Scientist: The target is a DUF4251 domain-containing protein from Christiangramia aestuarii: MYRSRFQNFIFKYIFFLSGLLLLNSCGGSKNNMEQEDFNELSQLVESGKFEIENTWAIPLGGGNINLIGNPNSIEIMGDSVEVYLPYFGVRQSGGSYDGEAGIKLKDKIRNLKVDEDPTKGKIDFKFETSQNTENLNFIISLYSNNKARTQVISSQRTSISYDGIISKLEKN

The starting binder is a nanobody, numbered sequentially along its chain: QVQLVETGGGLVQPGGSLRLSCTASGFNFQFYIMTWYRQAPGKQRELVAVITPLFGRTNYTDSVRGRFTISRDNTKNMVYLQMNSLKPEDTAVYYCNVEETSSWGQGTQVTVSS

Modelled complex:
């Protein structure tokens, strides 16, 4: 079951990926390298199986906080998202009686909006999710150099941004 | 559970056109690659066209490229196959599918005959 279905899935994606690369073959050698990086990013996002690990937290009101050595992630798998992010900021309403201060959730993605801008080498990946009674809007900007800027807008806490790197999700 | 219902097949003369529709349910349609397959009598099911969920990128098997167009409507959970310039060798039962699941619909018969 798994091996046969996995091989068929890979074959179809490889067949599709070859076609995608040909679509971006017009241009000079420098543009081809930038187009190839964007094509790889686009294929990664289209796969629906990726993660973002952040190296900086950027709270509203100032001060970047270095996250190196602090495990954190935003994992996308199909219509599902798993988030583990440290939070720095102010809670304006509500509260968790369980005392969890960060953003930790497993949820379904709602209201997904994805927009490509190949001329800027940018993909916008926006969705809604929730943690208990807290509603969260994720606004993720992805770039051809695999940098990611994530803004999290909360119904209960001041917004926060993160700078990080998108990569393939190896989790199975 | 995944359910796929194909419609729009029929009998058509060579050079004619048909538009196939596939209604999908039981999964979050907007996140998945959708495909069209076909199976002629006595032959293996073969891939015809594919469309990606987010950016709507398409590809086709060589024998239909330029004649068939796959499209999707994520608000209606539908995928379409516009078939133009039909040939007798396009005669088959046509199926849609989602990311190679084992769930198949009944298909829709396309017959191209002079």
């Amino acid at each position: 079951m798994y091996r046969s279905r996995f091989q068929n899935f890979i074959f179809k994606y490889i067949f599709f990926l070859s076609g995608l690369l040909l679509l971006n073959s017009c241009g000079g050698s420098k543009n081809n390298m930038e187009q190839e990086d964007f094509n790889e990013l686009s294929q990664l996002v289209e796969s629906g199986k990726f993660e973002i690990e952040n190296t900086w937290a950027i709270p509203l009101g100032g001060g970047n906080i270095n996250l190196i050595g602090n495990p954190n992630s935003i994992e996308i798998m199909g219509d599902s998202v798993e988030v583990y992010l440290p939070y720095f900021g102010v809670r304006q309403s509500g509260g968790s009686y369980d005392g969890e201060a960060g953003i930790k959730l497993k949820d379904k993605i709602r209201n997904l909006k994805v927009d490509e801008d190949p001329t800027k080498g940018k993909i916008d990946f926006k969705f809604e999710t929730s943690q208990n009674t807290e509603n969260l809007n994720f606004i993720i900007s992805l770039y051809s150099n695999n940098k990611a800027r994530t803004q999290v807008i909360s119904s209960q806490r001041t917004s926060i941004s993160y700078d990080g790197i998108i990569s393939k999700l190896e989790k199975n | 559970q995944v359910q796929l219902v194909e419609t729009g097949g029929g009998l058509v003369q060579p050079g004619g056109s048909l538009r196939l529709s596939c209604t999908a349910s039981g999964f979050n349609f907007q996140f998945y690659i959708m495909t069209w397959y076909r199976q002629a009598p006595g032959k293996q099911r073969e891939l015809v066209a594919v469309i990606t969920p987010l950016f709507g990128r398409t590809n086709y098997t060589d024998s239909v490229r330029g004649r068939f167009t796959i499209s999707r409507d994520n608000t209606k959970n539908m995928v379409y196959l516009q078939m133009n310039s039909l040939k007798p060798e396009d005669t088959a039962v046509y199926y849609c599918n989602v990311e190679e699941t084992s769930s198949w619909g009944q298909g829709t018969q396309v017959t191209v005959s002079s």

How does it sit?

Colleague: Structures and binding outcomes here are all computed, with nothing measured at the bench. In CDR2, Thr52 and the backbones of Leu54 and Phe55 hydrogen-bond to the target's helical Glu46. Phe55 also lies against target Val45, Val114 and Ile123, while Arg57 forms a salt bridge with target Glu116. In CDR1, Phe31 rests on the target's loop residues Gly78, Asp79, Ile109 and Leu112. CDR3 touches target Phe9.

Scientist: Would I33F/L54R/F55Y outcompete the starting design?

Colleague: No, it would plausibly lose, and the model finds no reliable pose. Binder Leu54 and Phe55 lay against target Val45 and Glu46. Adding charge and a hydroxyl near hydrophobic surface may be costly, but the three changes can't be separated.

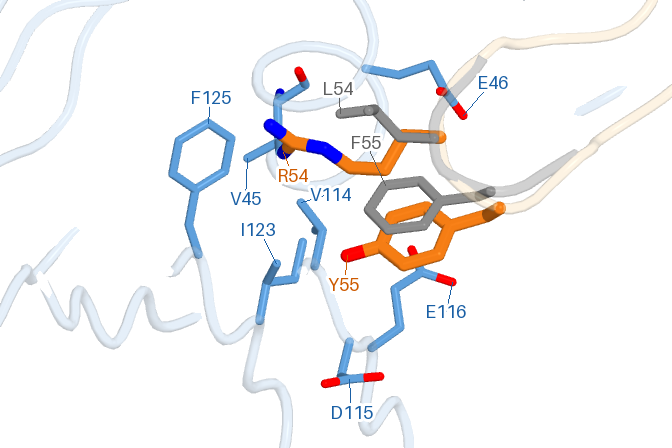
F55Y and L54R laid onto the earlier pose near target Val45, Glu46 and Val114, with old side chains gray, new ones orange and target residues blue. Here and below, any dashes link polar atoms that lie close in one sampled model; the description keeps to bonds found in a majority of the models.

Scientist: Would swapping to Q30G/I33P/L54Y improve our hit?

Colleague: Yes, a predicted improvement, and it becomes the working design. Tyr54 keeps leucine's contacts and also reaches target Leu112, Val114 and Phe125, suggesting the larger ring covers more hydrophobic surface. The pose shifts, and binder Tyr32 gains a hydrogen bond to target Asp79. Gly30 makes no lasting contact and Pro33 only grazes the target, though either could reshape CDR1.

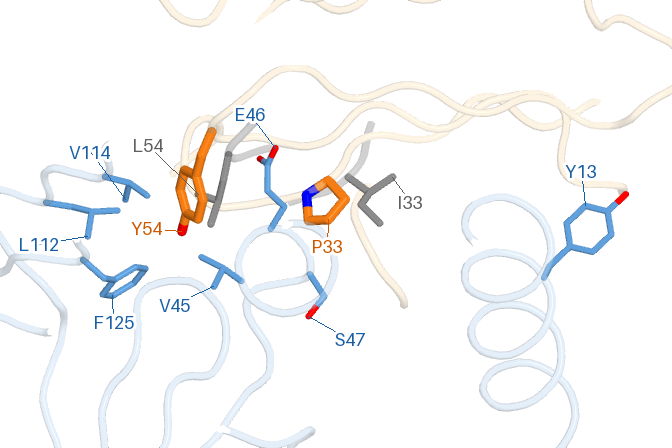
L54Y and I33P with target Val45, Glu46, Leu112, Val114 and Phe125.

Scientist: F31Y/T52I/Y54R: keep or toss?

Colleague: Toss; predicted binding worsens greatly, leaving no dependable pose. The binder adds a hydroxyl near target Ile109 and Leu112, removes Thr52's hydrogen-bonding group and gives up the Tyr54 ring. Any of these might contribute.

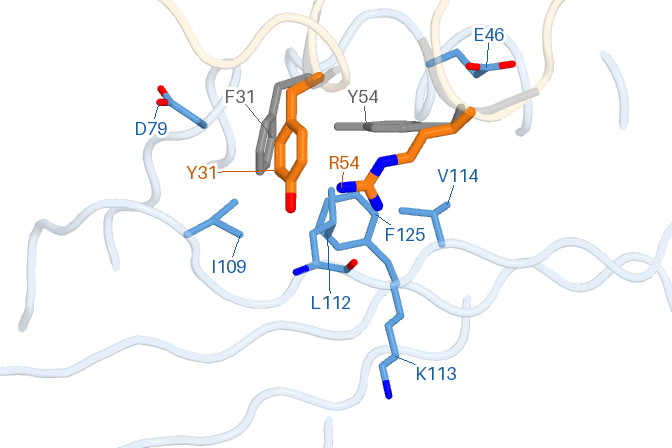
Y54R and F31Y laid onto the earlier pose near target Glu46, Asp79, Leu112 and Phe125.

Scientist: Would you expect Y32F/F55I to loosen the hold?

Colleague: Yes, sharply, and the modelled pose becomes uncertain. Phenylalanine at binder position 32 lacks the hydroxyl for bonding to target Asp79. At 55, branched isoleucine may fit poorly where a flat ring lay against target Val114 and Ile123.

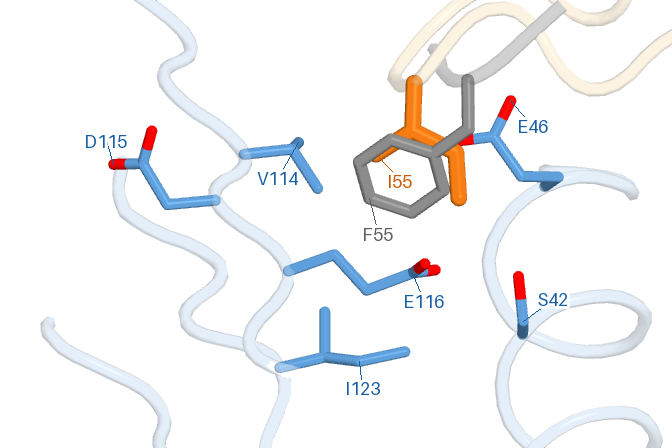
F55I with target Glu46, Val114, Glu116 and Ile123.

Scientist: Would N28K/P53K/E99N outcompete the working design?

Colleague: No, it would plausibly lose badly, with no settled placement. Binder Asn28 hydrogen-bonded to target Asp79, Pro53 rested on target Glu46, and Glu99 hardly made contact. Lysines might seem suited to those acidic partners, but perhaps they are too long or disturb the loops.

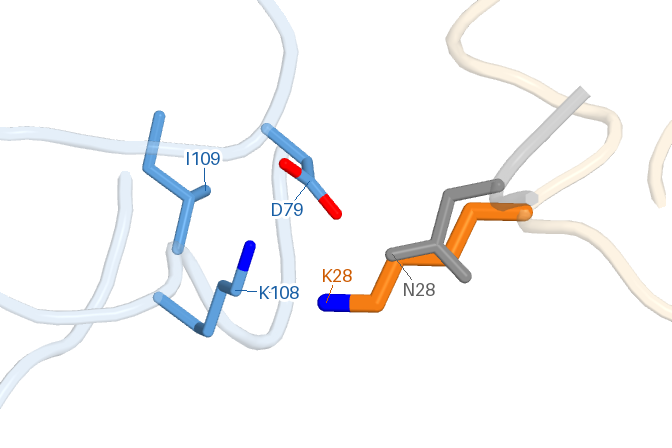
N28K with target Asp79, Lys108 and Ile109.

Scientist: Would swapping to T52P improve our hit?

Colleague: No, a large predicted setback, without a trustworthy pose. Binder Thr52 hydrogen-bonded to target Glu46, which proline cannot do. A second proline directly before Pro53 may also distort the loop that grips that glutamate.

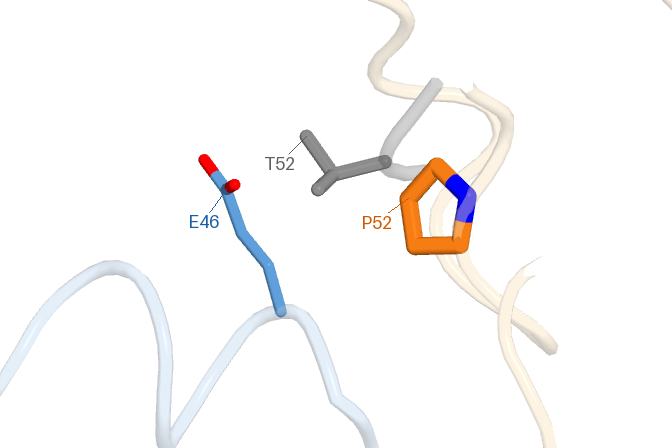
T52P beside target Glu46.

Scientist: Y32R/R57D: keep or toss?

Colleague: Toss; modelled binding falls steeply and no clear pose emerges. Binder Arg57 paired with target Glu116, so aspartate there would probably be repelled. Tyr32's ring also leaves target Gly78 and Asp79, so the charge reversal can't take all the blame.

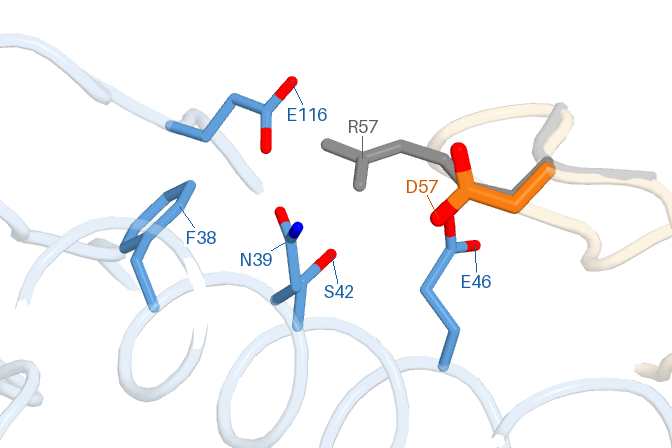
R57D laid onto the earlier pose near target Ser42, Glu46 and Glu116.

Scientist: Would you expect P53L to loosen the hold?

Colleague: Yes, the prediction is much looser, with the placement unresolved. Binder Pro53 sat against target Glu46. Leucine is bulkier and frees the backbone, so I infer that proline's compact shape or rigidity matters here.

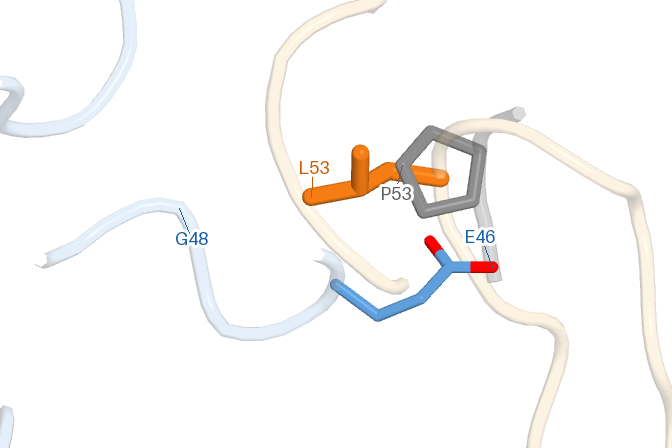
P53L with target Glu46 and Gly48.

Scientist: Would F55L outcompete the working design?

Colleague: No, it would plausibly lose by a wide margin, and no firm pose is found. Binder Phe55 spanned target Glu46, Val114, Asp115, Glu116 and Ile123. Leucine is hydrophobic too, which suggests that this site needs the ring's breadth and flatness.

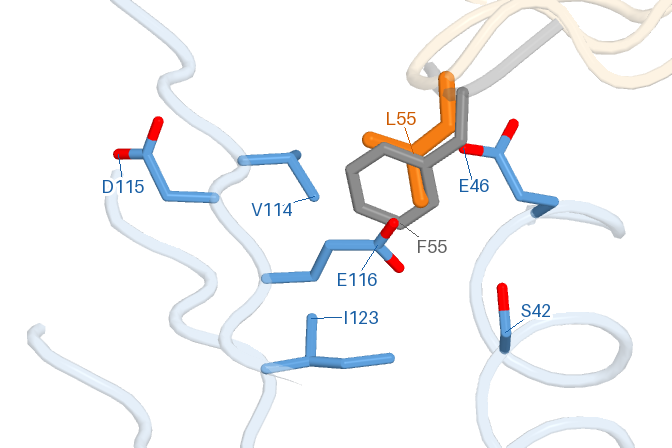
F55L with target Glu46, Val114, Glu116 and Ile123.

Scientist: Would swapping to P33Y/F55W improve our hit?

Colleague: No, a major computed setback, with no convincing pose. Tryptophan keeps binder position 55 aromatic but may be too big for the space beside target Val114 and Ile123. Replacing Pro33, which only brushed target Glu46, could also alter CDR1.

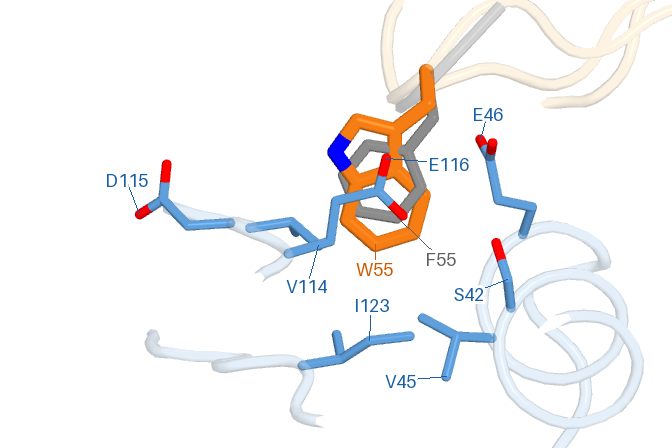
F55W laid onto the earlier pose near target Val45, Glu46, Val114 and Ile123.

Scientist: T52H/R57S: keep or toss?

Colleague: Toss; predicted binding worsens, though the binder still docks in a shifted pose. His52 touches target Glu46 without threonine's hydrogen bond. Ser57 bonds to Glu46 but gives up arginine's salt bridge to target Glu116, perhaps a poor trade on this acidic surface.

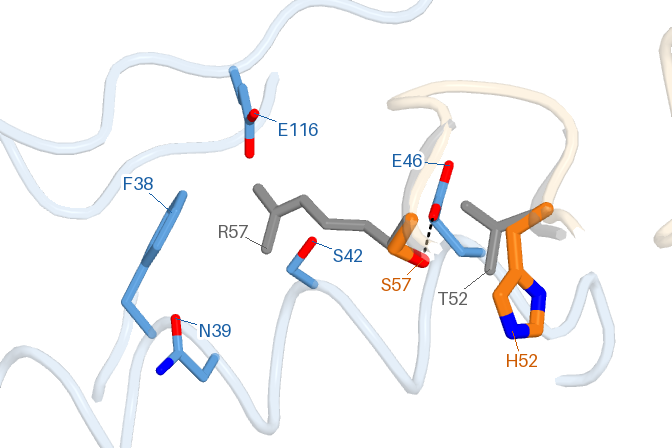
R57S and T52H with target Ser42, Glu46 and Glu116.

Scientist: Would you expect V50I/G56E to loosen the hold?

Colleague: No, the modelled hold is about the same, so the working design stays. Binder position 50 loses a faint contact with target Leu17, and 56 skims target Glu46 either way. Both side chains seem peripheral.

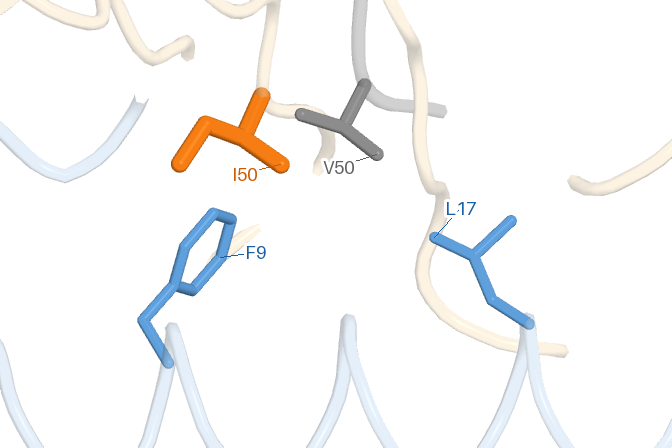
V50I with target Phe9 and Leu17.

Scientist: Would Y32K/F55W outcompete the working design?

Colleague: No, it would plausibly fall far behind, with its position undetermined. Lysine removes the binder's ring from target Gly78 and Asp79, and tryptophan may again crowd the Phe55 site. Both designs with Trp55 fare badly, although each carries another change.

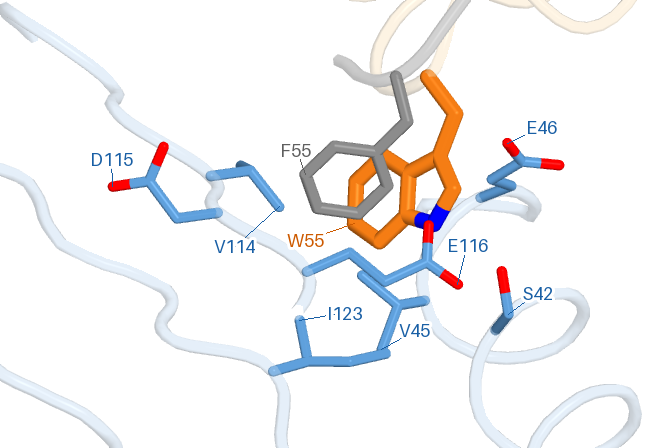
F55W with target Val45, Glu46, Val114 and Ile123.

Scientist: Would swapping to F31W/Y32T/Y54R improve our hit?

Colleague: No, it's predicted to be a lateral move, so we don't adopt it. In a shifted pose, binder Thr32 and Asn28 lose touch with target Asp79, and Arg54 keeps only Glu46. Trp31, however, hydrogen-bonds to Asp79 and spreads across target Gly48, Leu112 and Phe125. It may compensate by covering surface that Tyr54 vacates, so arginine at 54 can be tolerated in some company.

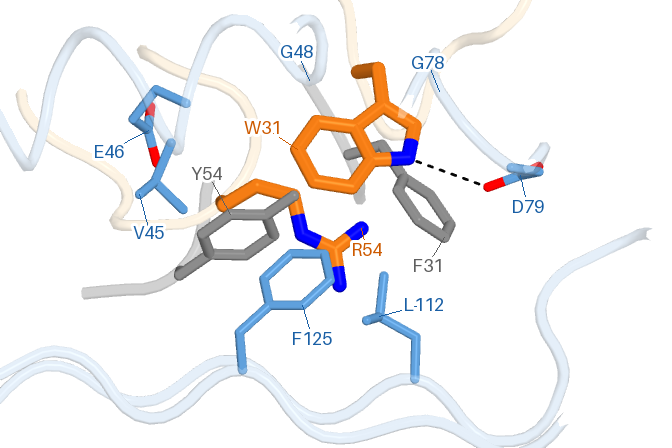
F31W and Y54R with target Glu46, Gly48, Asp79, Leu112 and Phe125.

Scientist: E99Y: keep or toss?

Colleague: Keep; predicted binding improves, making this the working design. In CDR3, Glu99 just brushed target Ile10, and Tyr99 only brushes Ser47. But the pose shifts and binder Glu100 gains a salt bridge to target Lys49, so the benefit may be indirect.

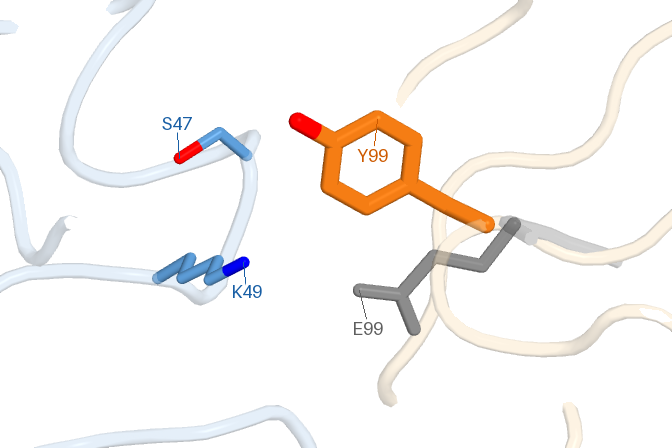
E99Y with target Ser47 and Lys49.

Scientist: Would you expect P33S/T52R/Y99H to loosen the hold?

Colleague: Yes, severely in the model, which can't place the binder reliably. Arginine may be too bulky where binder Thr52 met target Glu46, despite its complementary charge. Pro33 and Tyr99 touched the target only lightly, so their contacts explain little.

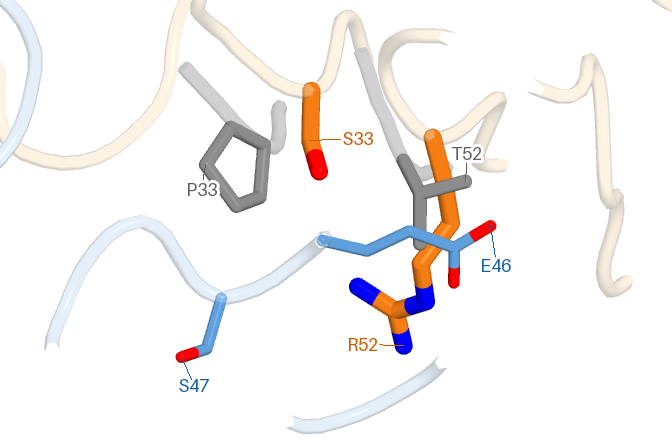
T52R and P33S with target Glu46 and Ser47.

Scientist: Would Y32W/T52G outcompete the working design?

Colleague: Yes, plausibly it would, and we carry both changes forward. Trp32 gives up tyrosine's hydrogen bonds to target Asp79 and lies on Met77 and Gly78. Gly52 loses threonine's bond to target Glu46, so that bond is dispensable here. As the pose shifts, binder Phe55 regains target Val45, and Arg57 gains Asn39 and Ser42 while losing a salt bridge to Glu46. Glycine may let CDR2 settle better, though neither change is tested alone.

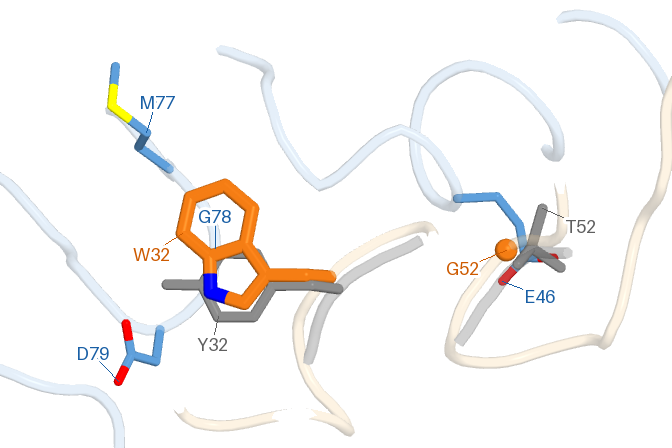
Y32W and T52G with target Glu46, Met77, Gly78 and Asp79.

Scientist: Would swapping to F31K/R57Y improve our hit?

Colleague: No, a large predicted setback, with no credible pose. Lysine puts a charge where binder Phe31 covered target Ile109 and Leu112. Tyrosine cannot replace Arg57's salt bridge to target Glu116, and may disturb its bonds to Asn39 and Ser42.

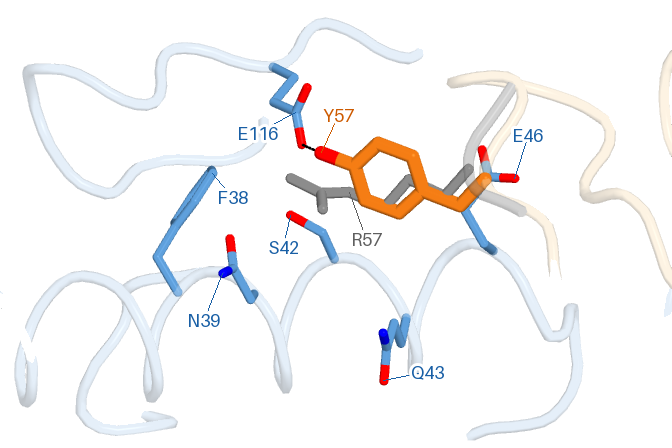
R57Y with target Asn39, Ser42, Glu46 and Glu116.

Scientist: Which design is best overall?

Colleague: The one carrying Q30G/Y32W/I33P/T52G/L54Y/E99Y, predicted to bind far better than the start through a confidently modelled interface: QVQLVETGGGLVQPGGSLRLSCTASGFNFGFWPMTWYRQAPGKQRELVAVIGPYFGRTNYTDSVRGRFTISRDNTKNMVYLQMNSLKPEDTAVYYCNVYETSSWGQGTQVTVSS

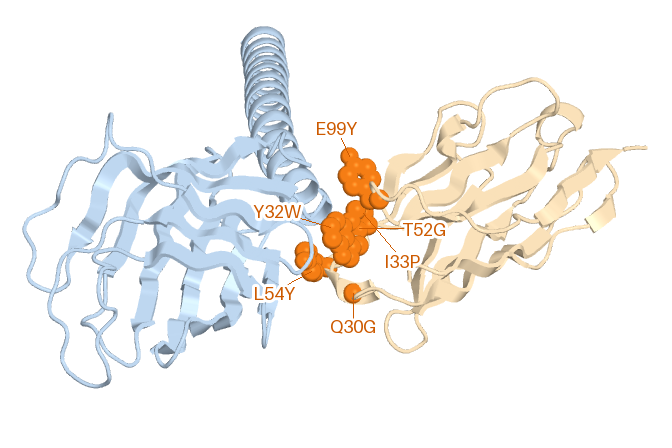
The whole final complex, with the target pale blue, the binder pale orange and side chains that differ from the start as orange spheres.

Scientist: What does this target want from a binder?

Colleague: The predictions favor a CDR2 whose backbone, from 54 to 57, hydrogen-bonds to target Glu46, preceded by a small residue at 52 and proline at 53. Binder Tyr54 and Phe55 cover the hydrophobic surface around target Val45, Val114, Ile123 and Phe125. In CDR1 they favor aromatics at 31, against target Ile109 and Leu112, and at 32, against Met77 and Gly78, with Asn28 bonding to Asp79. Binder Arg57 and Glu100 supply opposite charges for target Glu116 and Lys49, and tyrosine at 99 seems to help indirectly.

The clearest changes to avoid are proline at 52 and leucine at 53 or 55, each heavily penalized alone. With less certainty, because they come in combinations, the predictions also disfavor bulk at 52, other replacements for Phe55, lysine at 31 and giving up Arg57.